How does a binder grip a surface that is both charged and greasy? The target, a rhodanese-like domain-containing protein from Roseobacteraceae, sets arginines and acidic residues beside a hydrophobic patch, so a partner must negotiate both chemistries at once. The structures and binding effects described here, however plausible, are predictions rather than measurements.

Target sequence: MSPTEAHQAAQTGDILLVDIRRPDEWQKTGVPLHALTLDLRMQEFVSELQEARASHNQPIAVICARGVRSAKLSRQLEKAGIGPIFDVSEGMLGSRLGPGWLGHGLPVRKVQ

Starting minibinder, with 74 residues: SREEVEELMEYVVENWERLSDRELEEILDEMIRKAMGRDNEELREVARELIRERPKLAPEDLLDLFLMEIMFRQ

Computed backbone of the complex, before any changes:
């Protein structure tokens, strides 16, 4: 899923967009404007993710810094039967696949 | 316990530059035992794979990836 697609779908509530990075990373860049912040290290990560969905079937998109953590997480969630699941593979900072959320100039919010 | 795992993670971050790959593997193996209460060969292989990627990874990112693999095998 591209950053632009993820932004549009999160804005309408069609997906739950989740920034899975650590809090210090959120502080450095901000997070996607319509994203839930949920630290991947949290023991309750999976239960909190499921509770945040608007319905059992709401698609989830995950984003990290450069697509490495989100790619692995999306595969693990699919194996666990949690989905539909999408990976925002460009990440916040960019990867080989493209310039990322920030490189596309997409909106961010500060984390409190 | 989670507290013991977090202590090992702090040690890895604080000592990243001086830890050999073998020492890091031993610490990750101890993290498996502290998290699960037993050995796990699949997670030991994951640790070896992550250590091969070590030059490309920040210590905090390697630990995130490893914790994720532990989380889904509990």
């Amino acid at each position: 899923m591209s950053p632009t697609e993820a932004h549009q779908a999160a804005q309408t509530g069609d997906i739950l967009l989740v920034d899975i990075r650590r809090p210090d990373e959120w502080q450095k860049t901000g997070v996607p404007l319509h994203a839930l912040t949920l630290d991947l290290r949290m023991q309750e990560f999976v239960s909190e993710l499921q509770e945040a969905r608007a319905s059992h079937n709401q698609p989830i998109a995950v984003i990290c810094a450069r697509g490495v953590r989100s790619a692995k997480l999306s595969r693990q969630l699919e194996k666990a039967g949690i989905g539909p699941i999408f990976d925002v593979s460009e990440g916040m900072l960019g990867s080989r696949l493209g310039p990322g959320w920030l490189g596309h100039g997409l909106p961010v919010r500060k984390v409190q | 316990s989670r507290e013991e795992v977090e202590e090992l993670m702090e040690y890895v971050v604080e000592n990243w530059e001086r830890l050999s790959d073998r020492e890091l593997e031993e610490i990750l193996d101890e993290m498996i035992r502290k998290a699960m209460g037993r050995d796990n060969e699949e997670l030991r292989e994951v640790a070896r794979e992550l250590i091969r990627e070590r030059p490309k990874l920040a210590p905090e990112d390697l630990l995130d990836l490893f914790l994720m693999e532990i989380m889904f095998r509990q």

The binder's fourth helix makes most of the initial contact. Its Asp61 and Asp64 pair with the target's arginines, while its Met68, Met71 and Phe72 cover the hydrophobic patch. Each variant is built on, and compared with, the best design so far, called the current lead.

Is the binder predicted to bind better with R2M+M71I? No, far worse, and no reliable pose emerges. In the lead, binder Arg2 hydrogen-bonds to the backbone of target Arg41, and binder Met71 rests against target Phe45. Methionine cannot replace that bond, and shorter, branched isoleucine may fit poorly; either could be responsible.

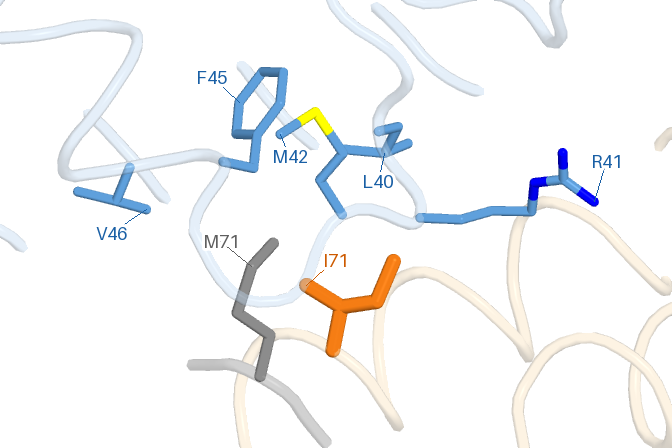
M71I near target Phe45 and Val46, with the old side chain gray, the new one orange and target residues blue. The close-ups each come from a single predicted structure, whose polar contacts are dashed; only those that persist from model to model count as bonds in the text.

Would L62I be worth keeping? Yes, predicted binding improves, and this variant becomes the current lead. Neither side chain at this fourth-helix position steadily touches the target. Binder Met71 gains target Val46 while binder Leu65 loses target Val68, shifts that do not clearly explain the benefit.

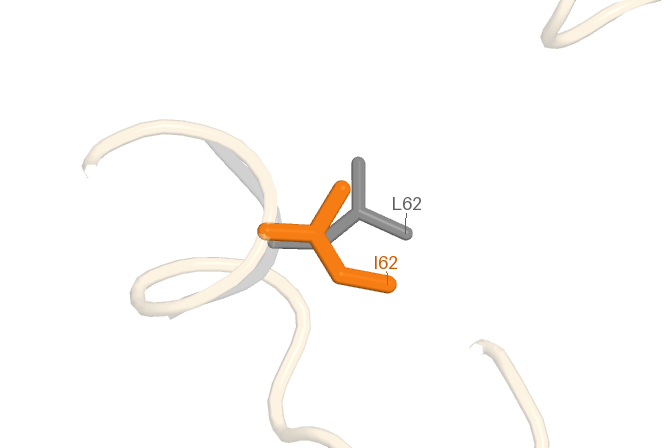
L62I, with no target residue close enough to draw.

Does M68E+M71E+F72R bind more tightly than the current lead? No, it is predicted to bind far less tightly, with no trustworthy pose. The original side chains cover target Leu40, Phe45, Val46, Leu73 and Leu77. Placing charges there probably costs their hydration without offering good partners in return.

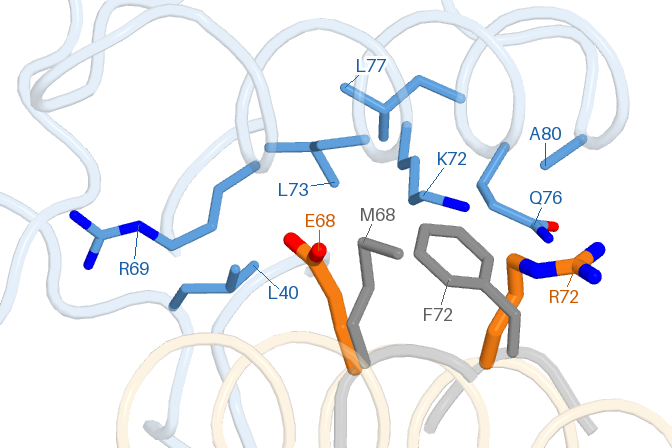
F72R and M68E laid onto the earlier pose, near target Leu40, Leu73 and Leu77.

After M9E+L65I, does binding go down? No, predicted binding goes up, and both mutations are carried forward. On the first helix, binder Met9 only grazes target Arg41, whereas Glu9 forms salt bridges with target Arg22 and Arg41. Binder Ile65 keeps target Arg69 and Lys72 and regains Val68. These gains seem to outweigh lost hydrogen bonds to target Arg41 and binder Asp61's lost bridge to target Arg22, though neither mutation is tested alone.

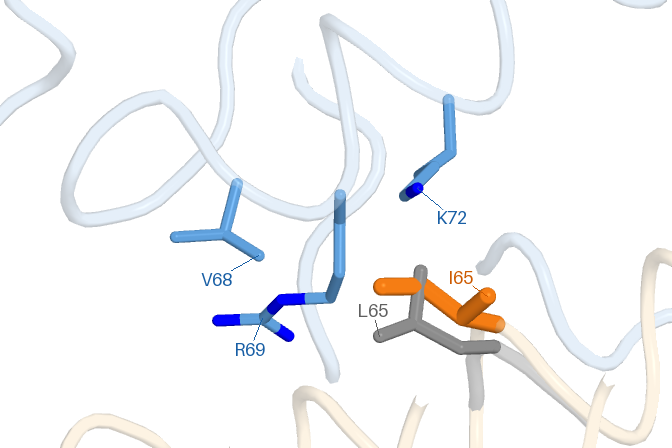
L65I beside target Val68, Arg69 and Lys72.

Would dropping D61E+F72R+R73D mean missing a better binder? No, predicted binding falls steeply and the pose becomes uncertain. Binder Asp61 had paired with target Arg69, and binder Arg73 had merely brushed target Gln76. Trading binder Phe72 for a charge beside target Val46 and Leu73 is a likely, but unisolated, culprit.

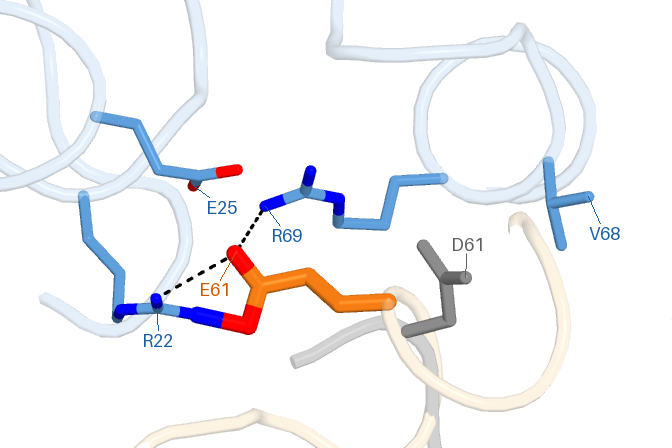
D61E among target Arg22, Glu25, Val68 and Arg69.

Is E9P+V13H affinity-enhancing, affinity-reducing or neutral? Strongly reducing, by prediction. Binder Pro9 gives up the salt bridges to target Arg22 and Arg41, and binder His13 loses valine's faint touch on target Arg22. Proline, lacking a backbone amide hydrogen, may also disturb the first helix.

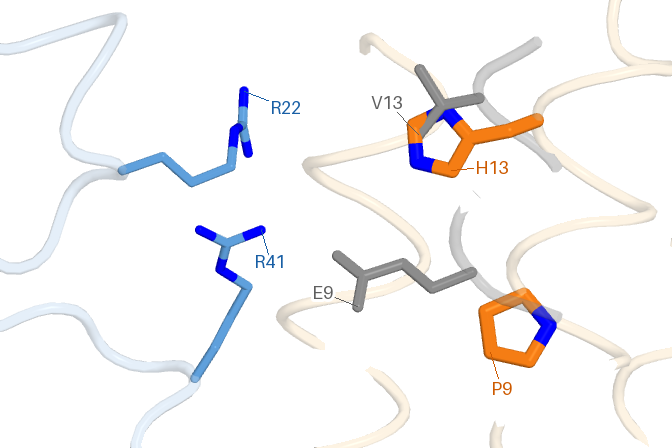
E9P and V13H near target Arg22 and Arg41.

Does the binder do better with K34R? No, predicted binding is about the same, so the lead stands. This second-helix position keeps its positive charge and has no lasting target contact either way.

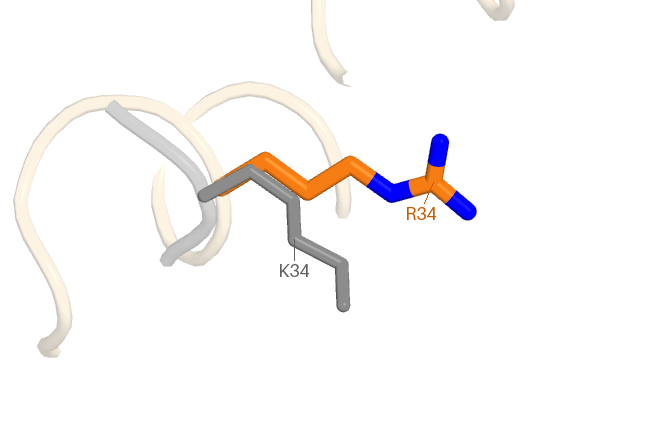
K34R, with no target residue close enough to draw.

If L63F+D64E were adopted, would it pay? No, predicted binding declines sharply. Binder Phe63 loses leucine's slight contact with target Arg22. Binder Glu64 still bridges to target Arg22 and Arg69, but binder Glu9 loses its salt bridges, despite new ones forming elsewhere. The larger side chains may upset the arrangement around the arginines.

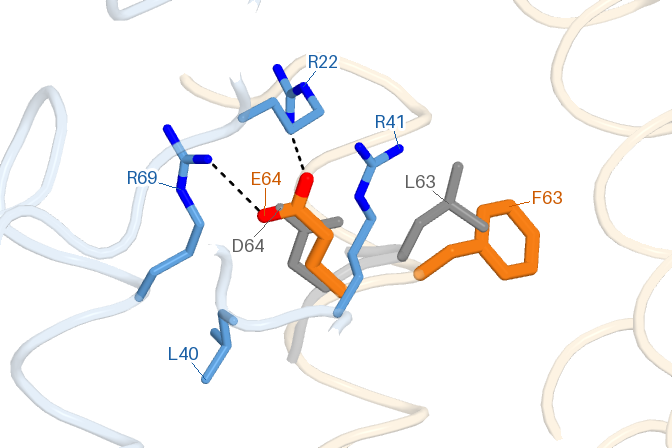
D64E and L63F near target Arg22, Arg41 and Arg69.

Does F72Y hold the target more tightly? No, far less tightly in the prediction, which finds no dependable pose. Binder Phe72 nestles against target Val46, Leu73 and Gln76. Tyrosine adds only a hydroxyl, suggesting that this spot has little tolerance for extra length or polarity.

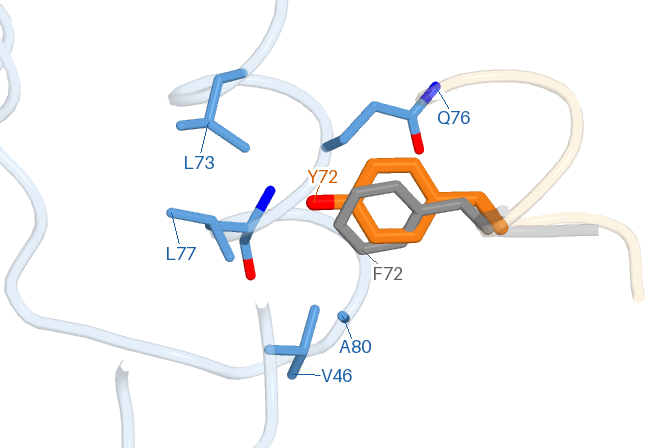
F72Y laid onto the earlier pose, near target Val46, Leu73 and Gln76.

Does binding fall after E9A+I65A+M68E? Yes, predicted binding falls a long way, and no pose is convincing. Alanine cannot reproduce binder Glu9's salt bridges or binder Ile65's reach across target Val68, Arg69 and Lys72. Binder Glu68 would also bring charge toward target Leu40 and Leu73. Any of these could contribute.

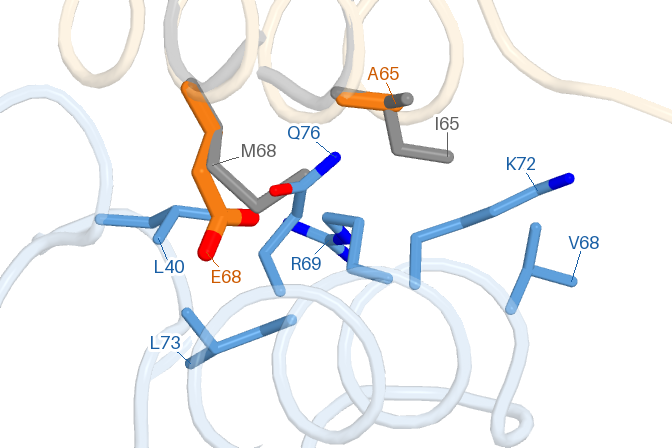
M68E and I65A laid onto the earlier pose, near target Leu40, Val68 and Leu73.

Would anything be lost by leaving out D29R? Apparently not: predicted binding barely changes, and the lead stays. The mutation reverses a charge on the binder's second helix, but neither residue engages the target.

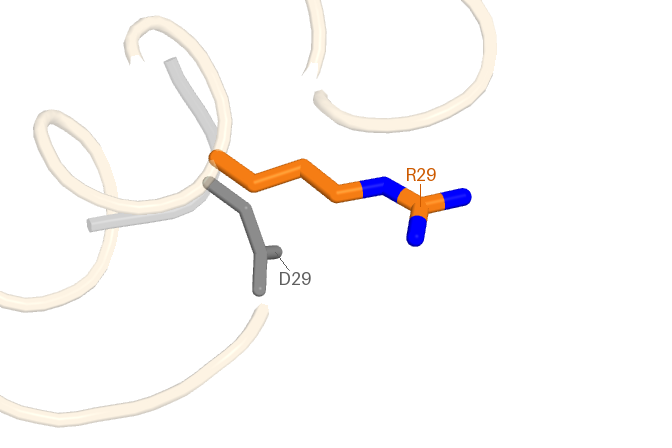
D29R, with no target residue close enough to draw.

How should V13M+D29R+L63M be classed? As affinity-enhancing in the prediction, and the lead takes on all three mutations. Binder Met13 lies against target Arg22, which valine only skimmed, perhaps because its longer chain can follow arginine's hydrocarbon stem. Binder Met63 stays at the fringe of that arginine. Since D29R alone was neutral, the methionines are the likelier contributors, although their roles cannot be separated.

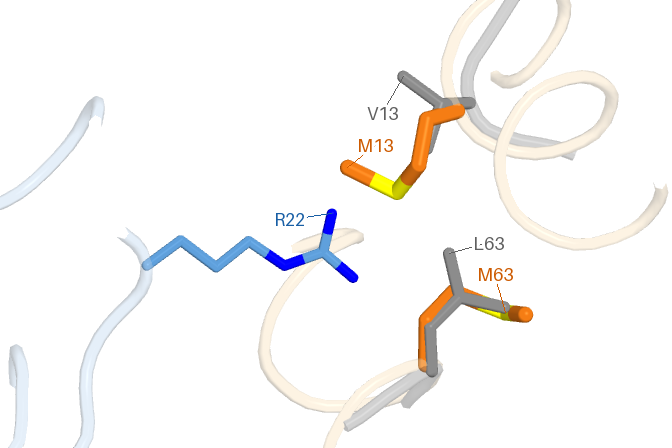
V13M and L63M beside target Arg22.

Does E9Q+E60Y+M68Q improve binding? No, the prediction is far worse. Binder Tyr60 replaces a like-charge encounter with target Asp24 by a hydrogen bond. However, binder Gln9 forfeits the salt bridges, and binder Gln68 keeps target Leu40 and Leu73 but loses Lys72 and Gln76. One attractive new bond seems unable to repay such losses.

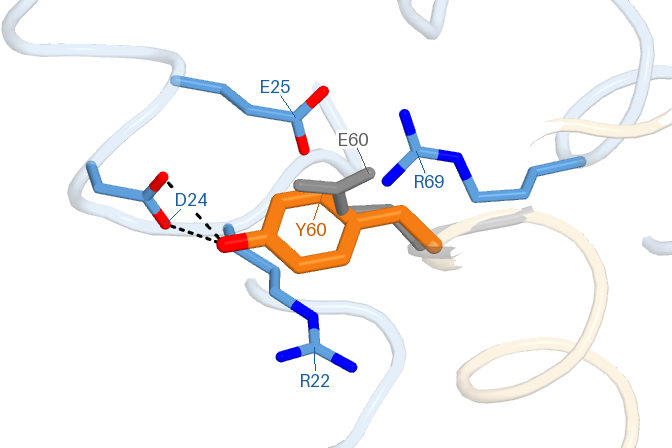
E60Y among target Arg22, Asp24, Glu25 and Arg69.

Is E9A+L67V+Q74M worth adopting? No, predicted binding declines, though less drastically than in the previous variant. Binder Val67 still meets target Arg41, and the binder's terminal position 74 remains uninvolved. The clearest losses are binder Glu9's salt bridges and binder Met71's contact with target Phe45.

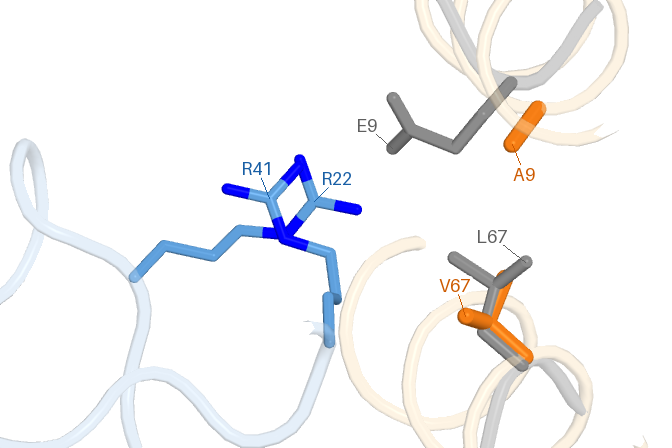
E9A and L67V near target Arg22 and Arg41.

Is E9R+I65Y+F72T a tighter binder than the current lead? No, it is predicted to be much weaker and has no credible pose. Binder Arg9 would face target Arg22 and Arg41 with like charge. Tyrosine may crowd binder Ile65's place beside target Val68, while small, polar threonine would cover less of target Val46 and Leu73 than binder Phe72 does.

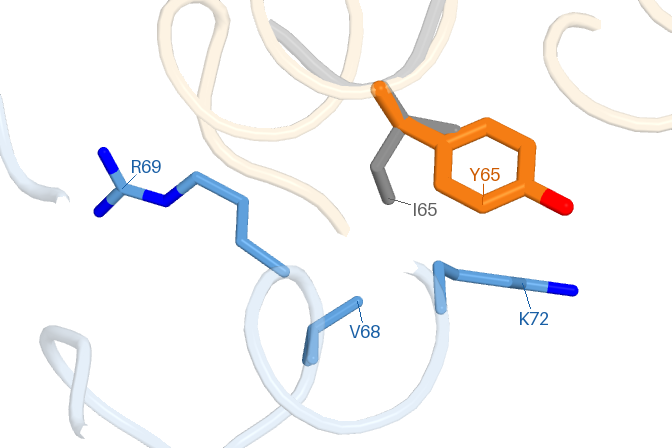
I65Y laid onto the earlier pose, near target Val68, Arg69 and Lys72.

Does binding drop with L57W+D61Q+D64Q? Yes, steeply in the prediction, leaving the pose in doubt. Neutral glutamines cannot supply the salt bridges that binder Asp61 makes with target Arg69, or binder Asp64 with target Arg22 and Arg69. Tryptophan also adds bulk where Leu57, in a binder loop, touches target Val68, so lost charge may not be the whole cause.

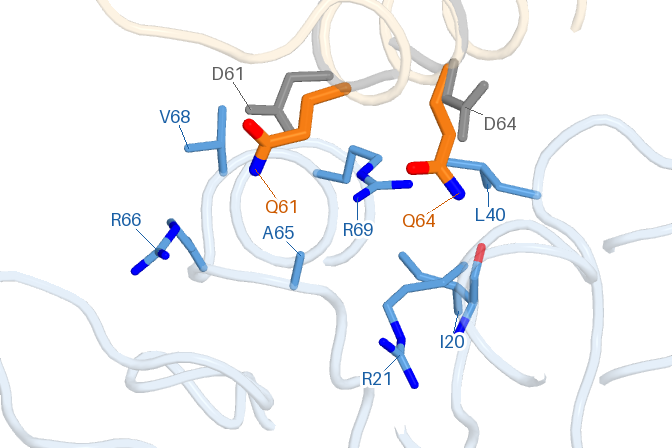
D64Q and D61Q laid onto the earlier pose, near target Arg21, Arg66, Val68 and Arg69.

Would discarding E60G+M71E sacrifice a better binder? No, predicted binding is far poorer. Binder Gly60 sheds the like charge near target Asp24, but also most of its contact with target Arg22 and Glu25, and may loosen the helix. Binder Glu71 leaves target Phe45 and only grazes Gln43, consistent with a charge avoiding a greasy surface. Binder Glu9 also loses its bridge to target Arg41.

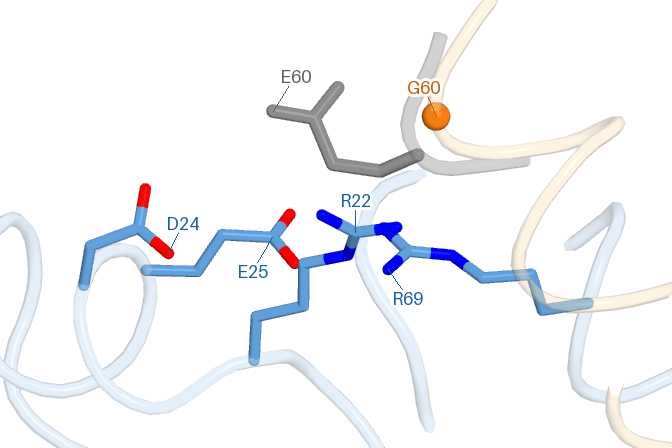
E60G near target Arg22, Asp24, Glu25 and Arg69.

The best design overall carries M9E+V13M+D29R+L62I+L63M+L65I. It is predicted to bind far better than the start, with a confidently modelled interface.

Final sequence: SREEVEELEEYVMENWERLSDRELEEILREMIRKAMGRDNEELREVARELIRERPKLAPEDIMDIFLMEIMFRQ

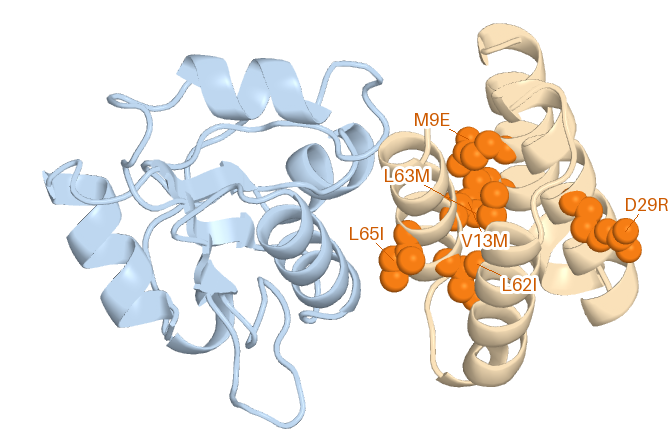
The final complex, with the target pale blue, the binder pale orange and side chains that differ from the start as orange spheres.

So what does this target want? The predictions favor acids facing target Arg22, Arg41 and Arg69, supplied by binder Glu9, Asp61 and Asp64. Around them, they favor moderately sized nonpolar side chains: binder Met13 against target Arg22, Leu67 against target Arg41, and Ile65 against target Val68. For the hydrophobic patch, they favor binder Met68 on target Leu40 and Leu73, Met71 on target Phe45, and Phe72 on target Val46 and Leu73. Binder Ile62 helps for reasons the contacts leave unclear, while the swaps at binder positions 29 and 34 matter little.

The predictions discourage removing those acids or placing polar or charged groups on the patch, where even tyrosine at binder position 72 fares badly. That last lesson rests on a single mutation; most of the others are inferred from mutations made together.